User: The target is a P22 phage major capsid protein family protein from Porphyromonas: MALQKEIWLDHLVKNLFPDNSFLARSFNADQFVRAGKIVHIPNAGEKQEANVGPISRPKVATEMVDTELTFEIKEIYTDPIYIQNADKYELSYDKRDAVLSATKGALEDKVATEILKSWIPTDTERSITTAKATFGRKDVLKAQTMLNKEDIPQEGRTLLLDAIAYEQLLEDLTEAQVNAFLASANASTGILGKLYGFDVMLRSTLVGDNSAFAWHKNWVCRALGEKEMFIQENDPLYYADVLSFIVRADGSQMNKKGLGTVAFKKGTGV

The starting minibinder is: SEAEELEEIIEELRKILELIEKDPKEAGRMLEDFFRKRGYPEAAEKVGDLLENDPEFRKRAAEEIKIALTAFTLLYRAAQ

In silico complex, binder last:
């Protein structure tokens, strides 16, 4: 009980200043970045077919085909920031550090959003509209069933909720389920709890009208290029330091059919 | 008691959420005090200026405070 209070205070602070720890729950494709912008991953996300039953007439032999997941990394940048020379002399270093920290956080949030966009399925089979206007435990069970049918491993499943979907899910749980869920939280990993085989994590918003997204860590990837910060000190046109940040980053589903991913949008039912 | 501590947390966060759009400077001072007295001085140093001067942080803070209120309210009910 006292430990639960401290865990939730830690989550509040962490989410005010997000580290986007959910990105780590993916395949790291940094080593496959080519020419600074194109990612090539050999044999990504392929599922081999096997036969069960008595041996019959030989099937036509299937040639082994090396497949390659290819995607282009995006440039993600902040608008230029001006730190006035008067502010430089009249303000403490603490205020300048707060502005720089907030700007880096905005860049990191944009990167996380772009990578998340690349993971969320657009296929109608995997982009599900909930039966109710709310997100609940039955929606989580549907995601579990889909991943189980695809033989996706039990360990490594993540469910990312927006703020409203998280609230709605907790309100849909019984008191015993809420207690078990909150007891399984882990602030060091960003896990708010476990439910139906998913490690549940939170982001204040997702992408577009999606309220929830479930995936397995081996069915999505991330690629991060080098970050660059451009500084023009004492810019004569603005009488200020001018700062901007850029990074190349993106991700992809490891399987072109979106295996191991499920997204939810809220419906209109009651 | 734990229930009393949770009730205090809930009351303070509700007040901050009420003021966050109406009086961001006062909401920022309240959130700074909230974190400082609970052992989060680094967060306390940042939130005042950010709530006052950064509309995107203000929006994020309102959403995250709502999430925290839900969790603390459920914990409070369990402590009854």
């Amino acid at each position: 009980m006292a430990l639960q209070k401290e865990i939730w205070l830690d989550h509040l602070v962490k989410n005010l200043f997000p580290d986007n720890s959910f990105l780590a729950r993916s395949f790291n494709a940094d080593q496959f970045v080519r020419a600074g912008k194109i990612v090539h991953i050999p044999n990504a996300g392929e599922k081999q077919e096997a036969n069960v039953g008595p041996i019959s007439r030989p099937k036509v032999a299937t040639e082994m085909v090396d497949t390659e997941l290819t995607f282009e990394i995006k440039e993600i940048y902040t608008d230029p920031i001006y730190i006035q020379n008067a502010d430089k002399y009249e303000l403490s270093y603490d205020k300048r550090d707060a502005v720089l920290s907030a700007t880096k956080g905005a860049l990191e949030d944009k990167v996380a959003t772009e990578i998340l966009k690349s993971w969320i399925p657009t296929d109608t089979e995997r982009s599900i509209t909930t039966a109710k206007a709310t997100f609940g435990r039955k929606d989580v069970l549907k995601a579990q069933t889909m991943l189980n049918k695809e033989d996706i491993p039990q360990e490594g499943r993540t469910l990312l909720l927006d703020a409203i979907a998280y609230e709605q899910l907790l309100e849909d749980l019984t008191e015993a389920q809420v207690n078990a869920f909150l007891a399984s939280a882990n602030a060091s990993t960003g896990i708010l709890g476990k439910l139906y085989g998913f490690d549940v994590m939170l982001r204040s918003t997702l992408v577009g009208d999606n309220s929830a997204f479930a995936w397995h860590k081996n069915w999505v990837c991330r690629a991060l290029g080098e970050k660059e910060m451009f500084i023009q000190e004492n810019d004569p046109l603005y009488y200020a330091d001018v700062l901007s940040f850029i990074v190349r980053a993106d991700g992809s589903q490891m399987n072109k059919k979106g295996l191991g991913t499920v997204a939810f949008k809220k419906g209109t039912g009651v | 008691s734990e229930a009393e501590e949770l009730e205090e947390i809930i009351e303070e966060l509700r007040k901050i959420l009420e003021l966050i759009e109406k009086d961001p400077k006062e909401a920022g001072r309240m959130l700074e005090d909230f974190f400082r007295k609970r052992g989060y001085p680094e967060a306390a140093e940042k939130v005042g200026d950010l709530l006052e001067n950064d509309p995107e942080f203000r929006k994020r803070a309102a959403e995250e405070i709502k999430i925290a209120l839900t969790a603390f309210t459920l914990l409070y009910r369990a402590a009854q």

How does it sit?

Model: Binder helices 2 and 3, the loop between them and helix 4 cover a largely hydrophobic target stretch from Trp8 to Phe17. Helix 4 also reaches target Tyr166, Val178 and Leu182, while helix 1 meets target Lys5. All structures and binding outcomes here are computer predictions, not measurements.

User: What do A43M and F57Y do?

Model: Computed binding goes down. Binder Ala43 rests on target Val13, and Phe57 on target Leu16 and Phe17. The variant has no reliable placement; extra bulk or a hydroxyl may suit this greasy patch poorly.

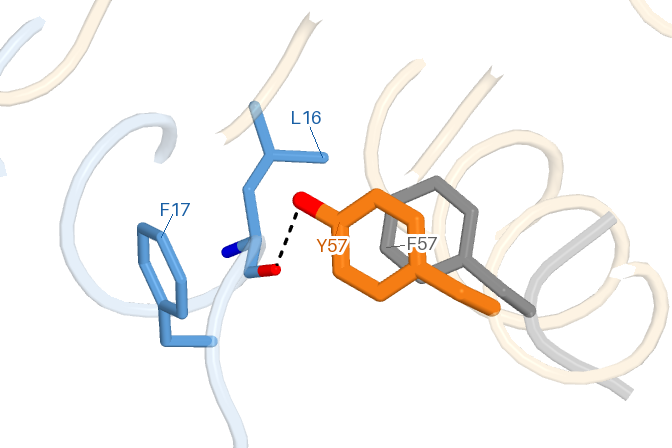
F57Y beside target Leu16 and Phe17, with the old side chain gray, the new orange and target residues blue. Here and below, any dashes link polar atoms that lie close in one sampled model; the text goes by what most predictions agree on, which may be fewer bonds.

User: And E64M, I67L and F72Q?

Model: This variant is predicted to bind better and becomes the current lead. Met64 keeps glutamate's contact with target Asn15 and adds Leu202 and Ser204, plausibly suiting a flexible, nonpolar chain. Leu67 adds target Glu167 to Ala163 and Tyr166. Gln72 gives up packing on target Trp8 and Leu9 but hydrogen-bonds to the Lys5 backbone. No swap can be credited alone.

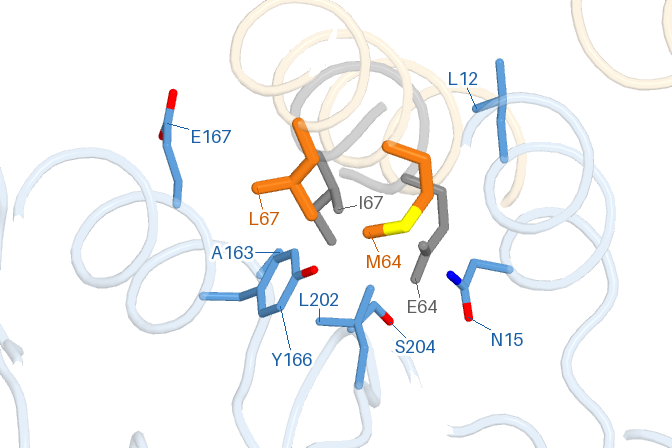
E64M and I67L near target Asn15, Tyr166, Glu167 and Leu202.

User: How about Y40T, F57Y and L67Y?

Model: They are predicted to destabilize the complex greatly, leaving its arrangement uncertain. Threonine probably cannot match Tyr40's reach across target Leu9, Asp10 and Val13, and both new tyrosines put hydroxyls at packing sites.

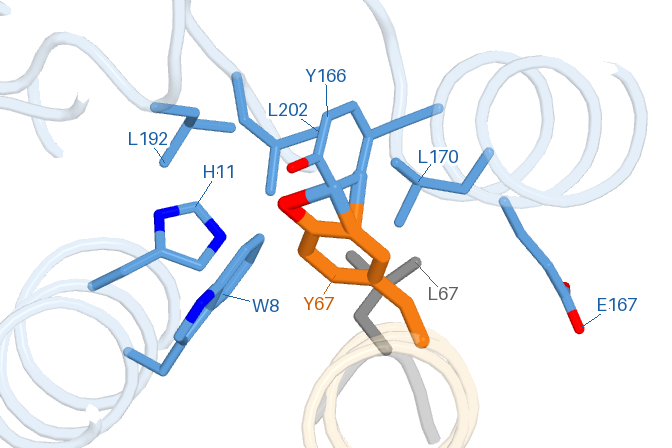
L67Y near target Tyr166, Glu167 and Leu202.

User: What about L67K with L75A?

Model: The variant is far less likely to bind, by the model, which finds no dependable fit. Lysine brings charge where Leu67 meets target Ala163 and Tyr166, and alanine shortens the side chain touching target Gln4 and Leu182. Either could cost hydrophobic packing.

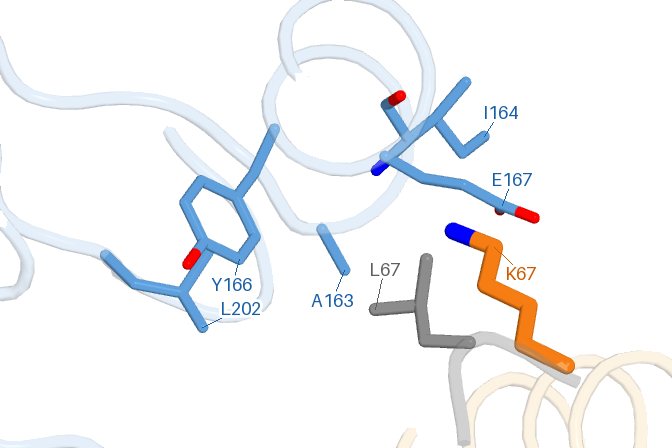
L67K beside target Ala163, Tyr166 and Glu167.

User: What follows from R38N, M64Q and Q72F?

Model: Computed binding falls. Asn38 touches target Leu9 as arginine does, and Phe72 regains target Trp8 and Leu9 while losing the backbone hydrogen bond. Gln64 hydrogen-bonds to target Asn15 and touches Leu16 but leaves Leu202 and Ser204, perhaps a poor trade.

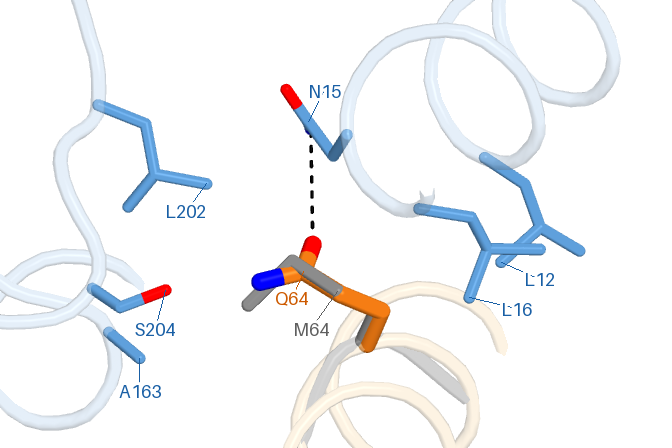
M64Q among target Asn15, Leu16, Leu202 and Ser204.

User: And Y40F with A61G?

Model: The pair is predicted to be deleterious. Phe40 still covers target Leu9, Asp10 and Val13, but lacks the hydroxyl that bonds to Asp10. Position 61 only grazes target Leu16 either way, though glycine may loosen the binder's helix.

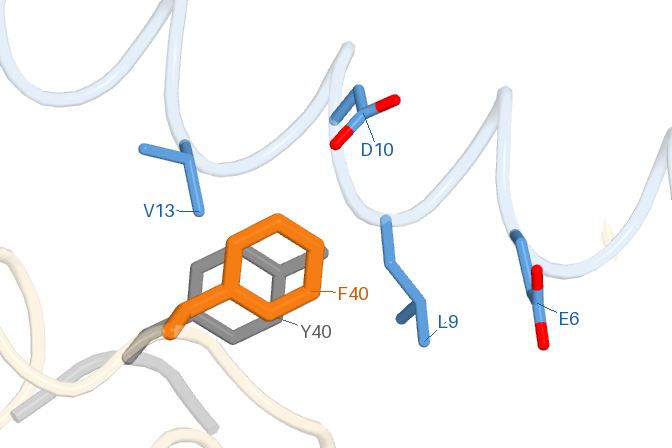
Y40F against target Leu9, Asp10 and Val13.

User: What happens with E2P and R60M?

Model: Computed binding drops sharply, and no trustworthy complex emerges. Glu2 touches target Met1 and hydrogen-bonds to the Ala2 backbone, while Arg60 bonds to the backbone of target Leu16. Neither new side chain can substitute in those bonds, a possible cause.

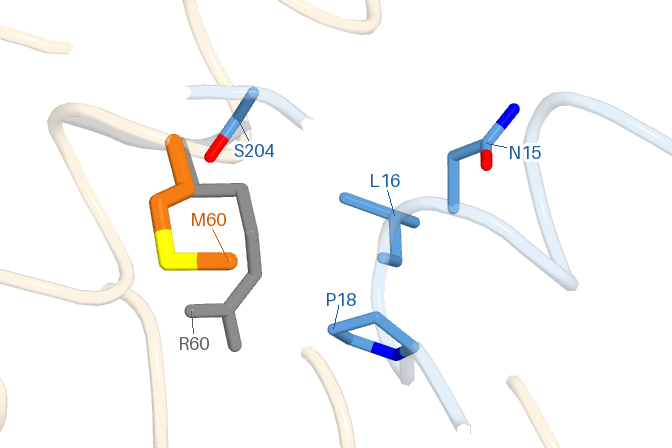
R60M, overlaid on the earlier design's pose, near target Leu16 and Pro18.

User: How do E2D, L13S and F57D fare?

Model: The variant is predicted to bind much worse, with its position unresolved. Asp2 has less reach toward target Met1, and Ser13 replaces a leucine that skims target Leu12. Asp57 puts charge where a ring covers target Leu16 and Phe17, probably an expensive exchange.

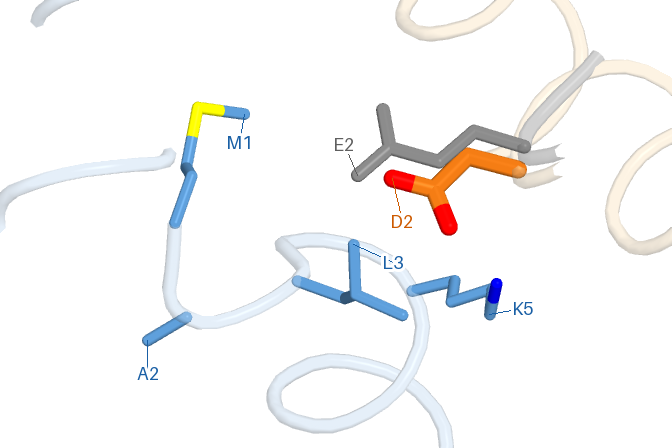
E2D near target Met1, Ala2 and Lys5.

User: What of I9Y and L50V?

Model: They are predicted to destabilize the complex. Tyr9 presses on target Lys5 and Leu9, which isoleucine only brushes. However, the shorter Val50 loses hold of target Phe17, and binder Glu2 stops packing against target Met1. Those losses may outweigh the gain.

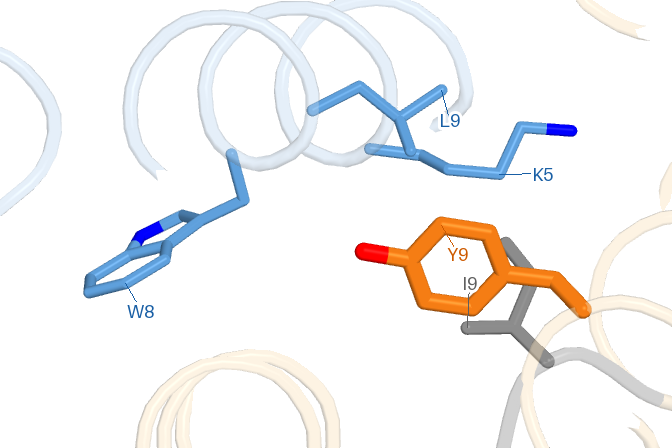
I9Y beside target Lys5, Trp8 and Leu9.

User: And R60Y, A71K and L74V?

Model: By the model, binding becomes far less likely, with no clear docking position. Tyr60 replaces the arginine bonded to target Leu16, Lys71 brings charge beside target Trp8, and Val74 shortens a side chain touching target Leu170 and Val178. Any could contribute.

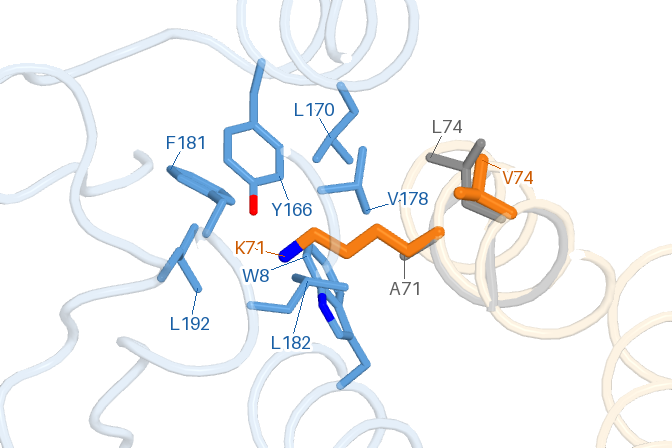
A71K and L74V, overlaid on the earlier design's pose, near target Trp8, Leu170 and Val178.

User: What do E63K and A78Y bring?

Model: Computed binding goes up, making this the current lead. Lys63 settles against target Ala163, which glutamate scarcely reaches. Where alanine just brushes target Asn179, Tyr78 lies on Glu175 and Val178. The ring plausibly extends the interface, though the swaps share the credit.

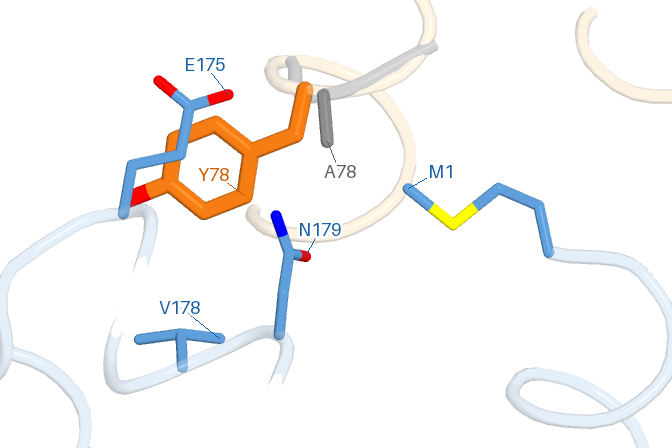
A78Y near target Glu175, Val178 and Asn179.

User: How about E2R and A71Q?

Model: The pair is predicted to be strongly beneficial, and the variant takes over as the current lead. Arg2 gives up target Met1 and Ala2 and only grazes Lys5. Position 71 shifts from target Trp8 to Leu170 and Leu182, glutamine's longer chain apparently bridging them.

Elsewhere, binder Ile9 and Leu13 gain target Trp8, and Arg38 gains target Leu9. Binder Leu6 and Ala68 lose target Lys5 and Leu12 respectively, and Tyr40 loses a bond to the target's Asp10 backbone. The benefit may reflect this wider resettling.

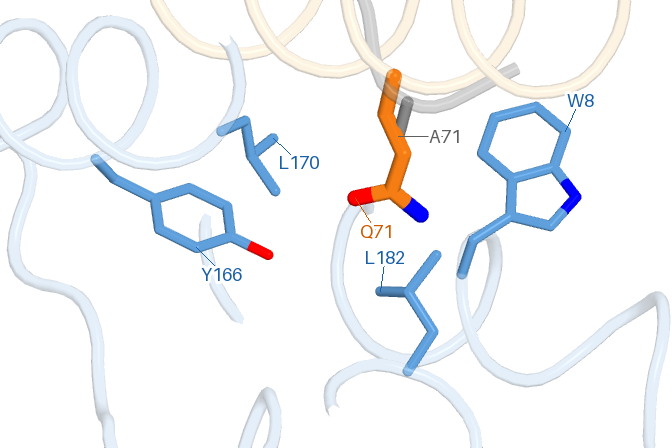
A71Q among target Trp8, Leu170 and Leu182.

User: And R2E with L67Y?

Model: Computed binding plunges, and the model cannot place the binder with confidence. Glu2 replaces an arginine hardly touching target Lys5, and earlier leads accommodate it. Tyrosine may be too bulky for Leu67's place against target Tyr166, Glu167 and Leu202, but neither swap is isolated.

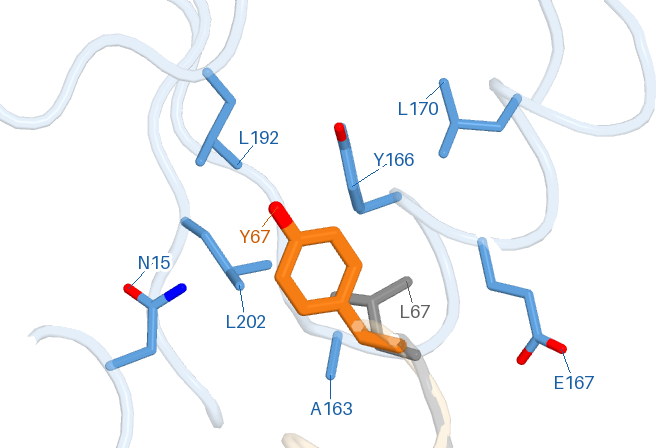
L67Y beside target Tyr166, Glu167 and Leu202.

User: What about I9R, L13M and A61L?

Model: This variant is predicted to bind far worse and lacks a settled pose. Ile9 and Leu13 both lean on target Trp8, so charge or a new shape could disturb that packing. Leu61 adds bulk where alanine just meets target Leu16.

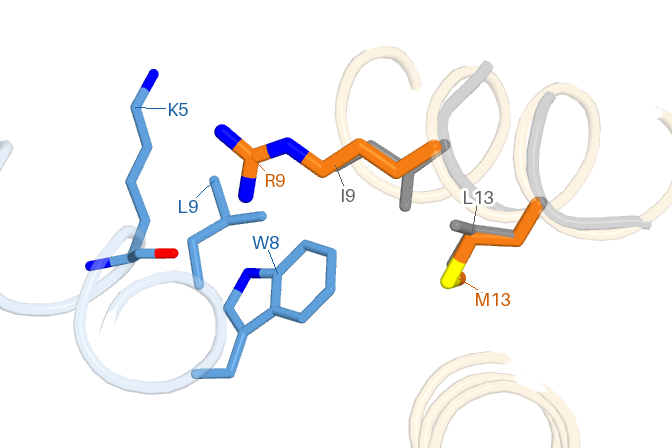
I9R and L13M, overlaid on the earlier design's pose, around target Trp8.

User: How do R2D and L13M do?

Model: They are predicted to be strongly deleterious. Asp2 loses arginine's faint contact with target Lys5, while Met13 keeps target Trp8. Binder Glu5 gains packing on target Lys5, and Gln71 loses target Leu182. These modest shifts do not readily explain so large a drop.

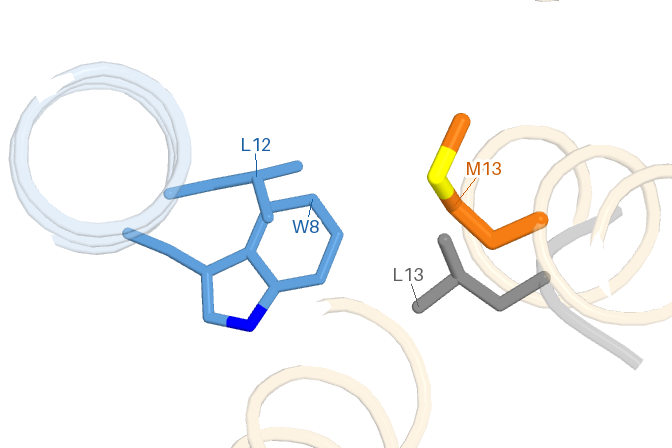
L13M beside target Trp8 and Leu12.

User: And M64N with Y78A?

Model: Computed binding goes down steeply, with no convincing arrangement. Met64 spans target Asn15, Leu16, Leu202 and Ser204, and Tyr78 covers target Glu175 and Val178. Both replacements are smaller, probably thinning helix 4's packing in two places.

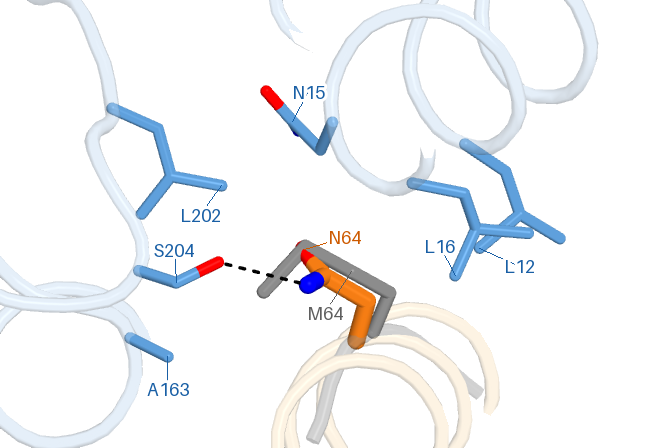
M64N among target Asn15, Leu16, Leu202 and Ser204.

User: Which design comes out best, and what does this target want?

Model: The best carries E2R, E63K, E64M, I67L, A71Q, F72Q and A78Y. It is predicted to bind far better than the start, with a confidently modelled interface.

Its sequence is: SRAEELEEIIEELRKILELIEKDPKEAGRMLEDFFRKRGYPEAAEKVGDLLENDPEFRKRAAKMIKLALTQQTLLYRYAQ

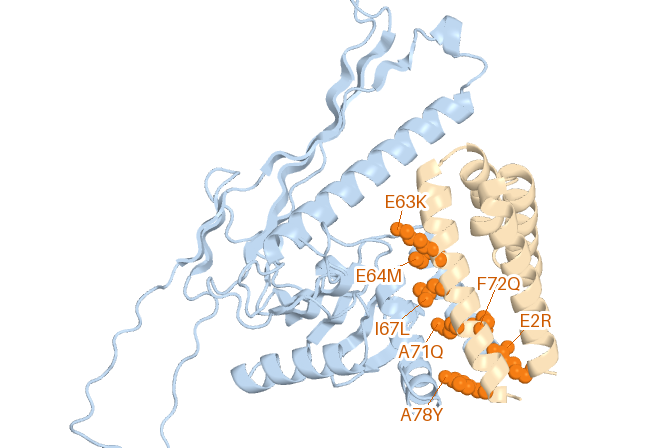
The final complex, with the target pale blue, the binder pale orange and side chains changed from the start as orange spheres.

The predictions favor hydrophobic cover for the target's Trp8 to Phe17 stretch: binder Ile9 and Leu13 on Trp8, Phe34 and Phe35 over Leu9 to Leu16, and Val47, Leu50 and Phe57 on Phe17. On helix 4, they favor Met64 and Leu67 against target Leu202, Gln71 and Leu74 against Leu170, Leu75 against Leu182, and Tyr78 over Val178.

Polar links complete the modelled interface. Binder Tyr40 bonds to target Asp10, Arg60 to the target's Leu16 backbone, Glu5 to target Lys5, and Lys66 and Thr70 to target Glu167.

Because the swaps come in groups, the cautions are inferences. The predictions favor avoiding tyrosine or charge at binder positions 57 and 67, polar replacements for Met64, aspartate at position 2, shorter side chains at 50, 74, 75 and 78, and loss of the hydrogen bonds from Tyr40 and Arg60.